Tuning a minibinder for ribosomal protein uS8

How can a small helical protein grip a surface that mixes charged side chains, exposed backbone and greasy patches? Each calls for different chemistry, and polar groups that give up water need new partners. That is the problem posed by this site on the small ribosomal subunit protein uS8 from Caldicellulosiruptor bescii.

Target sequence: MYVIDPIADMLTRIRNANNARHEIVDIPASKMKKAIAQILLEEGFIKDYEIIDDGKNGIIRIRLKYGPNKERAITGLKRISKPGRRVYAGKDELPRVLGGLGIAIISTSKGIMTDKKARKEGVGGEVLCYVW

Starting binder, 71 residues: GVDELQKEISELAAEIYDEYYEKYPKIYNKASEEIEKELGGKTKFDLSLEEILAVYKDLLRRIEEYIAAAQ

The predicted pose of the binder on its target:
């Protein structure tokens, strides 16, 4: 096992690239990481992403988003549920991130989605991370 | 400048999570829900950096008030 927490690894790579104001960050692909990238795109936190075939499991190439004054679209990311310390929330206890200006990404029986969508769908699940 | 403002926003967000979310999750969620309703569906991308900072300061203010009232 060469990565203990693949989601934490993804978030760290994004954080480091974002802080350095890189245009691109490459992340080893997985089904769950692709779903997270898709949510980041839909919620406006990244410009785009693509999947690159590297002859193995693939690479998610994320294009990071910056405003005209170099302000970062992503201000922060925090891993919540971790191997060995999982965090779950029921449908009535779904977290709200910073007054709704951020999102929580929830793994539910209906798929991986934001806290707002999970609340609309009436499902709870594992709280993967926060993004703001 | 923009860099200093974003740093202040980041530090305040981290303070809110590190000091308050894990210790006072119900209070945090109550205050956060109130602000979300007042924003009326606006996202951070509808707000200036100054407005985002003001929202985070208001969130912290409410959290501190509610903690004090609960003691």

All structures and binding effects here are computed, not measured. Every mutation is in the binder, and each variant is built on and compared with the current lead, initially the starting design.

1. Does Phe45Gly improve predicted affinity? No, it drops. In the binder's loop, Phe45 rests against target Gly44, Phe45 and Ala73, whereas glycine makes no steady contact. Salt bridges to target Arg21 and Lys78 also disappear, suggesting that the ring helps seat the whole binder. The lead stands.

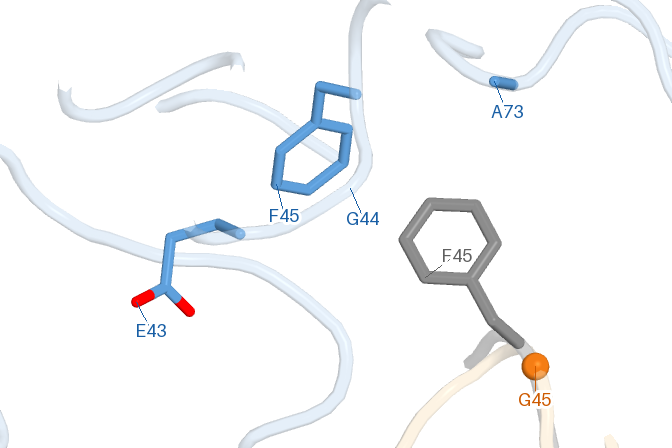
Phe45Gly near target Gly44, Phe45 and Ala73, with the old side chain gray, the new orange and target residues blue. In every panel, a dashed line is a polar contact in that particular model; the text goes by what most predictions agree on, which may be fewer bonds.

2. How does Gln6Asp+Lys44Asn compare with the current lead? It is predicted to do far worse. Gln6, in helix 1, touches target Glu71 and hydrogen-bonds to the Arg72 backbone. The loop's Lys44 lies against target Phe45, Leu101 and Trp132 and hydrogen-bonds to Thr75 and the Ala73 backbone. Shorter side chains may not reach these partners, but the variant cannot be placed reliably, and neither mutation can be singled out.

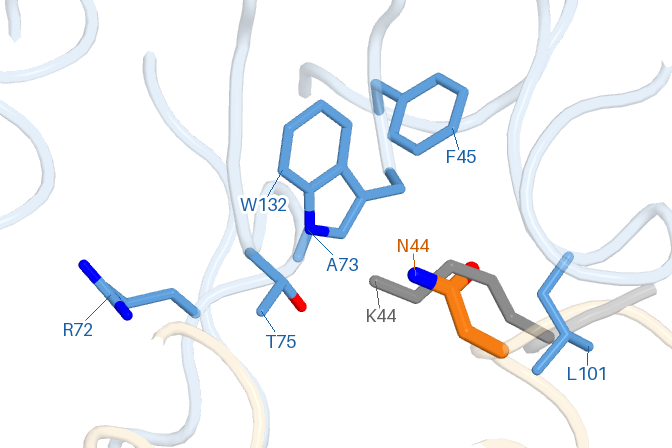
Lys44Asn near target Phe45, Ala73, Thr75 and Leu101.

3. Which direction does predicted binding move with Gln6Lys+Glu36Gln? Sharply downward, so the lead is unchanged. Glutamine removes the charge behind the salt bridge from Glu36, in helix 2, to target Arg96, while lysine brings positive charge near target Arg72. Either could hurt, but no trustworthy docked structure emerges to show how.

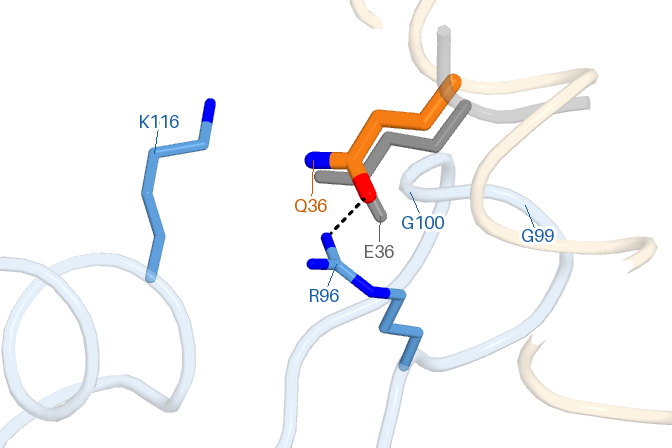
Glu36Gln near target Arg96, Gly99 and Gly100.

4. How does predicted binding shift, if at all, with Val2Ile+Gln6Glu? It rises, and this variant becomes the lead. In helix 1, Ile2 keeps valine's contact with target Asn69 but loses Glu71. Glu6 preserves glutamine's backbone hydrogen bond and adds salt bridges to target Arg21 and Arg72. Negative charge with glutamine's reach plausibly suits these arginines, although Ile2 may contribute.

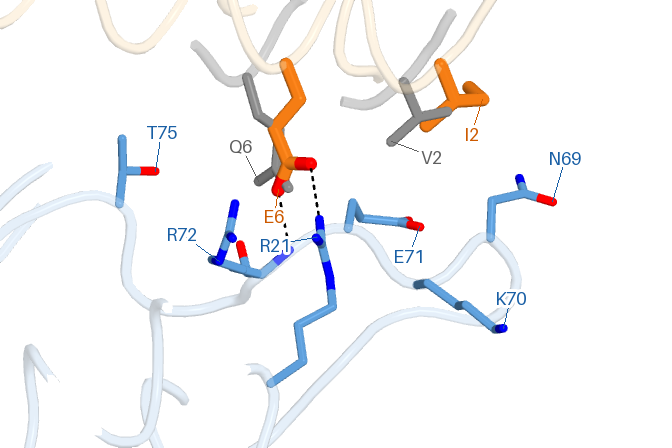
Val2Ile+Gln6Glu near target Arg21, Asn69, Glu71 and Arg72.

5. Is Glu36Thr expected to improve affinity? No, affinity falls, and the mutation is dropped. Threonine touches target Arg96 and hydrogen-bonds to the backbone of Gly99 and Gly100, but glutamate's salt bridge to Arg96 is gone. Neutral contacts apparently do not replace it, which also fits the earlier Gln36 variant.

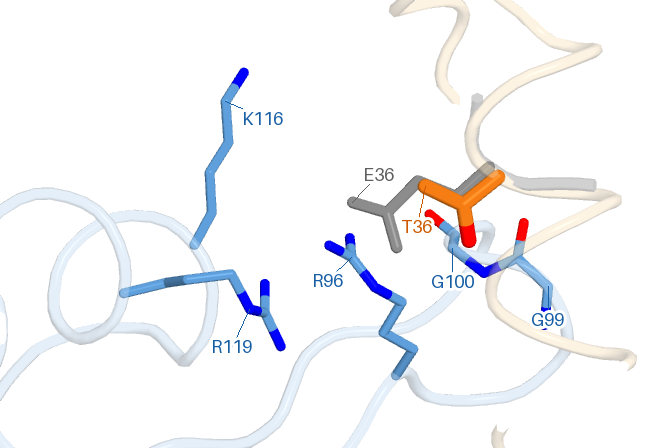
Glu36Thr near target Arg96, Gly99 and Gly100.

6. How does Phe45Glu measure up to the current lead? It probably underperforms in the model. Glutamate forms a salt bridge with target Lys65 but abandons the ring's contacts with target Gly44, Phe45 and Ala73. As with glycine, losing that nonpolar cover seems costly, so phenylalanine stays.

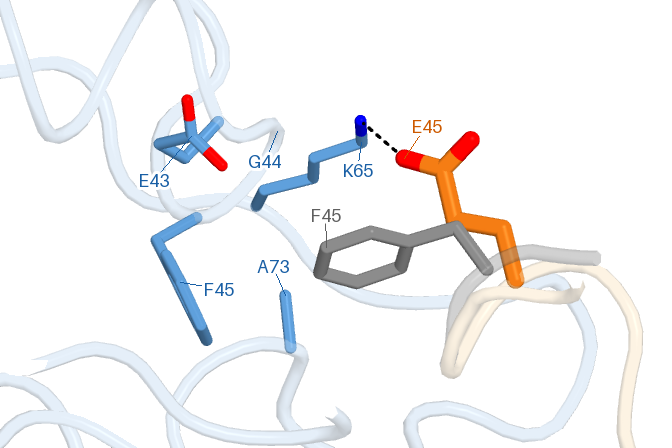
Phe45Glu near target Gly44, Phe45, Lys65 and Ala73.

7. Which way does Tyr17Leu move predicted binding? Upward, giving a new lead. Tyr17, in helix 1, touches target Val97, Leu98, Tyr130 and Trp132. Leucine retains only Leu98 in this model, while binder Ser32 gains a hydrogen bond to the target Arg96 backbone. A smaller nonpolar side chain may let the helices settle better, though the contacts alone do not explain the gain.

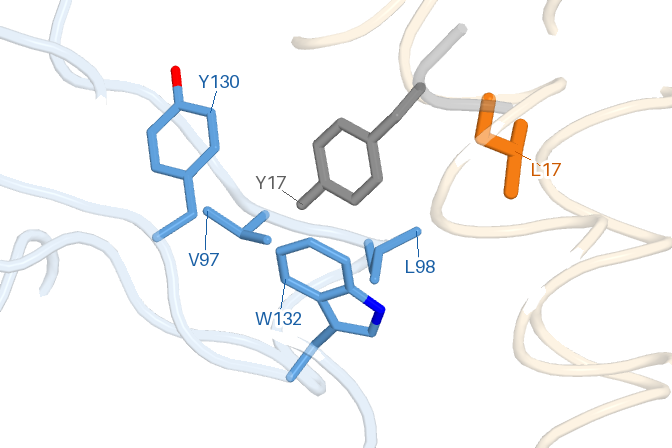
Tyr17Leu near target Val97, Leu98, Tyr130 and Trp132.

8. Does predicted binding shift with Lys44Arg? It shifts downward, and lysine stays. Arginine keeps the positive charge, the contacts with target Phe45 and Leu101, and the hydrogen bond to the Ala73 backbone. However, binder Ile52 loses touch with target Leu101, so the broader guanidinium tip may disturb nearby packing.

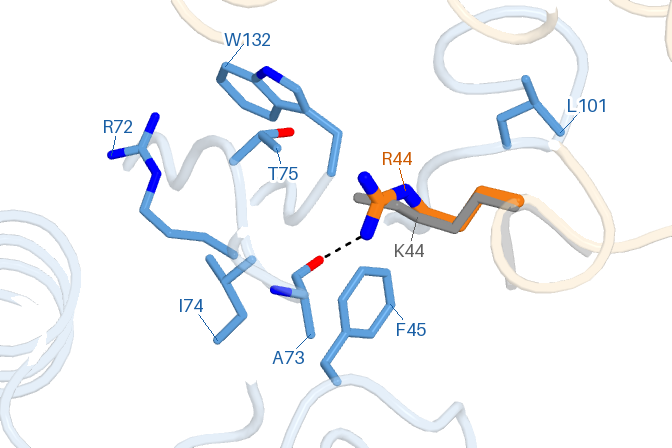
Lys44Arg near target Phe45, Ala73, Thr75 and Leu101.

9. Does Ser32Leu+Val55Trp raise predicted affinity? No, it lowers it, and neither mutation is kept. In helix 2, leucine cannot make serine's hydrogen bonds to the backbone of target Arg96 and Gly99. In helix 3, tryptophan extends valine's contact with target Leu101 to Gly99 and Gly100. The binder repositions and its Glu6 loses target Arg21, perhaps because the combined bulk does not fit.

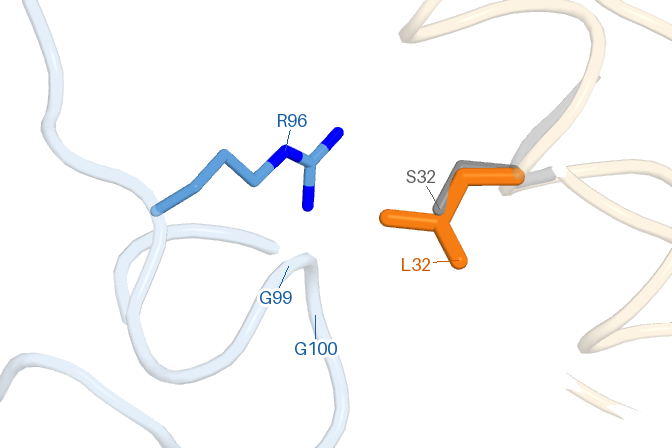
Ser32Leu near target Arg96, Gly99 and Gly100, with the old binder laid onto the new pose.

10. How does Glu22Ser fare against the current lead? It is predicted to outperform it and takes its place. Glu22, in helix 1, forms a salt bridge with target Lys78, whereas serine has no lasting contact. The contacts do not explain the gain, though the bridge may be redundant, since binder Asp18 can also pair with Lys78.

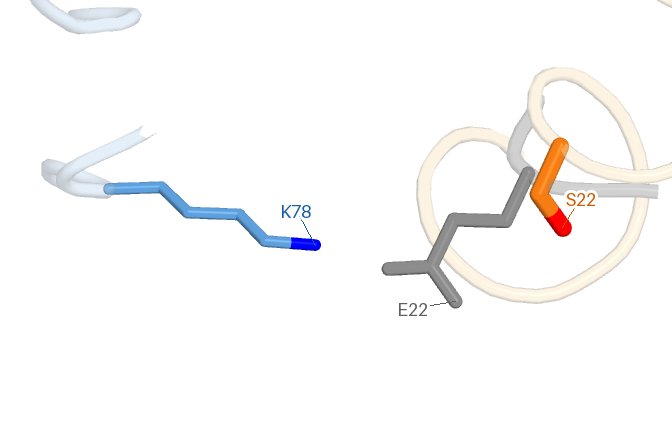
Glu22Ser near target Lys78.

11. Where does Lys44Thr take predicted binding? Steeply downward, so the lead holds. Threonine still touches target Leu101 but loses lysine's contact with target Phe45 and its hydrogen bonds to Ala73 and Thr75. Taken with the asparagine and arginine variants, this suggests that the site needs both length and a compact charged tip.

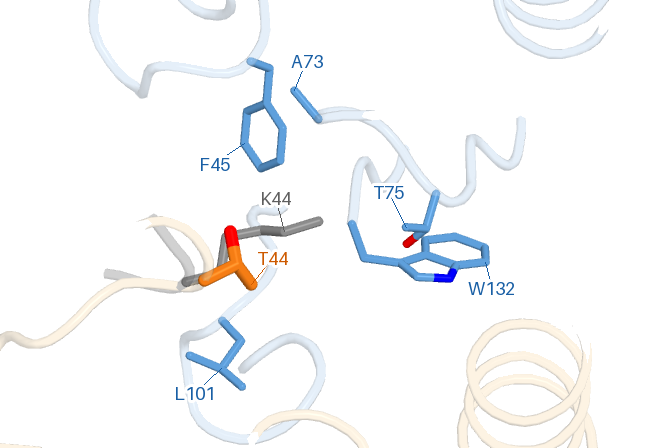
Lys44Thr near target Phe45, Ala73, Thr75 and Leu101.

12. What shift, if any, is predicted for Leu47Val+Tyr56Ile? A large one downward, and both are discarded. Leu47, in the loop, and Tyr56, in helix 3, both meet target Leu101. Valine only grazes it, and isoleucine keeps just tyrosine's contact with target Leu98. Shrinking both probably leaves Leu101 poorly enclosed, although their separate effects are unknown.

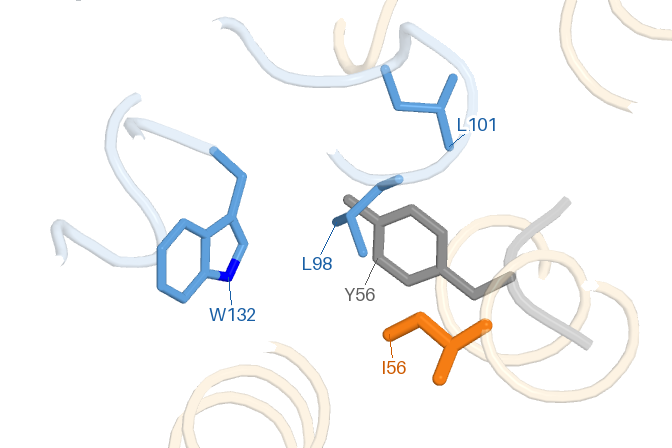
Tyr56Ile near target Leu98, Leu101 and Trp132.

13. Does Ala70Glu improve predicted affinity? No, it holds about steady, and the lead keeps alanine. At the end of helix 3, neither side chain makes sustained contact with the target, so the added charge presumably faces water.

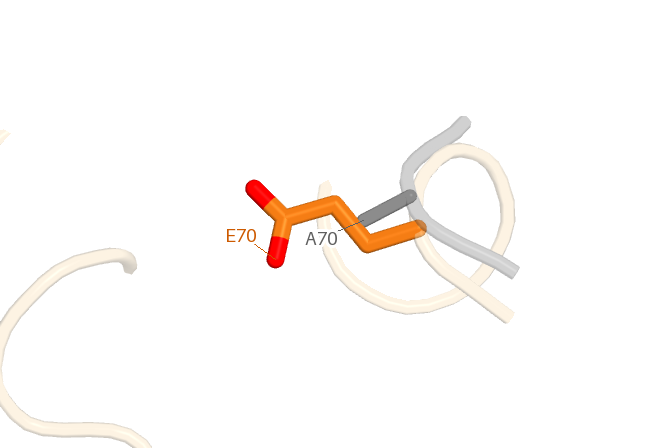
Ala70Glu, with no target residue close enough to be drawn.

14. How does Ser10Thr compare with the current lead? It is expected to fall far short and is not kept. Ser10, in helix 1, just brushes target Thr75, while threonine makes no steady contact. Nearby, binder Ile2 and Glu6 lose contacts with target Asn69, Arg21 and Glu71. Branching next to the backbone may push this end of the helix out of place.

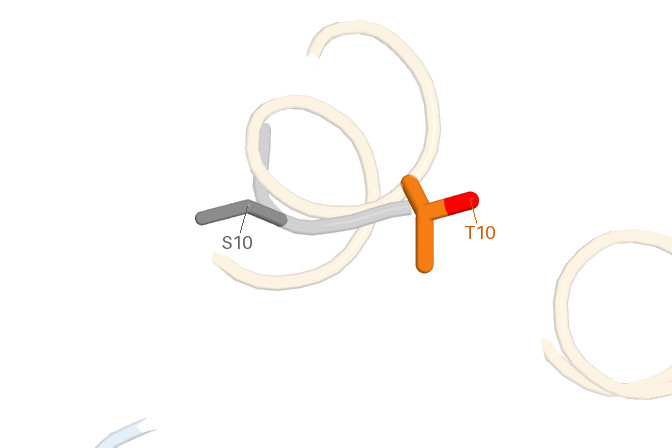
Ser10Thr, with the old binder laid onto the new pose and no target residue close enough to be drawn.

15. Which direction does predicted binding take with Ala13Leu+Asp18Tyr+Leu39Tyr? Far downward, leaving the lead in place. In helix 1, Leu13 keeps alanine's contact with target Leu98 but loses Trp132, and Tyr18 merely leans on target Lys78 where aspartate forms a salt bridge. In helix 2, Tyr39 gives up leucine's contact with target Leu101. Binder Glu6 also loses its arginine bridges. Crowding is plausible, but no single mutation can be blamed.

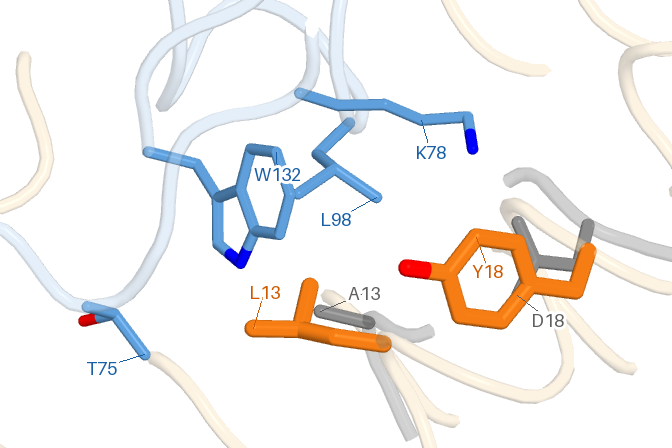
Ala13Leu+Asp18Tyr near target Lys78, Leu98 and Trp132.

16. How does predicted binding shift, if at all, with Ser10Asn+Ala14Glu+Ala54Glu? It shifts upward, and the variant becomes the lead. Asn10 sits against target Thr75, which serine only brushes, and hydrogen-bonds to target Trp132. Unlike threonine, it branches away from the backbone, which may ease the fit. Glu14, also in helix 1, reaches Trp132, where alanine makes no steady contact. Position 54, in helix 3, stays clear of the target. The gain belongs to the set.

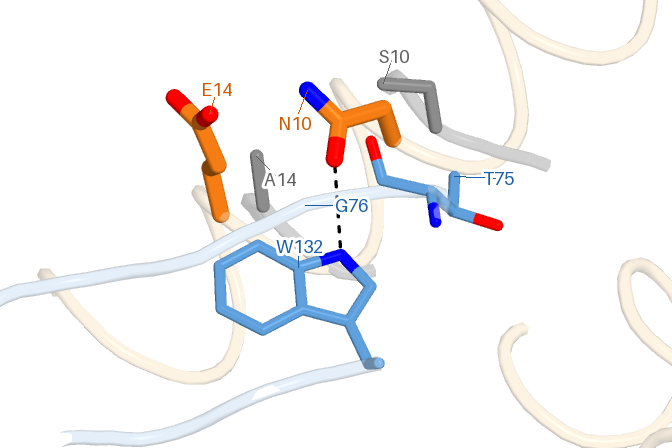
Ser10Asn+Ala14Glu near target Thr75, Gly76 and Trp132.

This last lead is the best overall. It carries Val2Ile+Gln6Glu+Ser10Asn+Ala14Glu+Tyr17Leu+Glu22Ser+Ala54Glu and is predicted to bind far better than the starting design, with a confidently modelled interface.

Final sequence: GIDELEKEINELAEEILDEYYSKYPKIYNKASEEIEKELGGKTKFDLSLEEILEVYKDLLRRIEEYIAAAQ

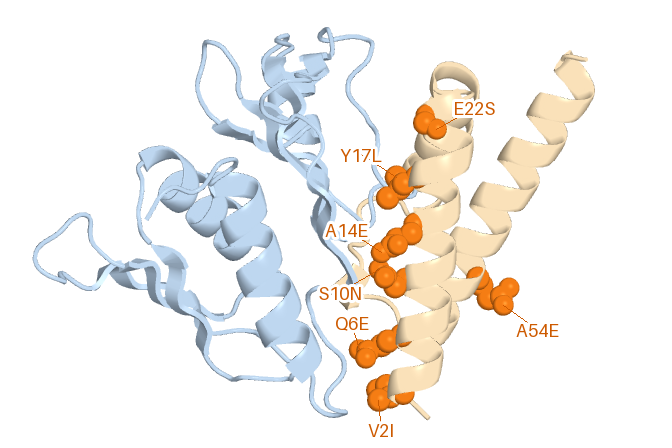
The final complex, with the target pale blue, the binder pale orange and side chains that differ from the start as orange spheres.

So what does this target want? The predictions favor close nonpolar packing around its Leu98 and Leu101, supplied by binder Ala13, Ile16, Leu17, Leu39, Leu47, Ile52, Val55, Tyr56 and Leu59. In the binder's loop, they favor an aromatic ring at position 45 and a long, slender lysine at 44.

Around that core, they favor acidic side chains at binder positions 3 and 6 facing target Arg21 and Arg72, at 33 and 36 facing Arg96, and at 18 facing Lys78. Binder Tyr28, Asn29 and Ser32 hydrogen-bond to the target's exposed loop backbone, while Asn10 and Glu14 meet its Trp132.

The predictions disfavor replacing binder Lys44 or Phe45, neutralizing Glu36 and putting threonine at position 10. Combinations that add bulk to the interface or shrink the side chains around target Leu101 also fare poorly. A salt bridge alone is no guarantee: one is gained at position 45 as predicted binding falls, and one is lost at position 22 as it rises.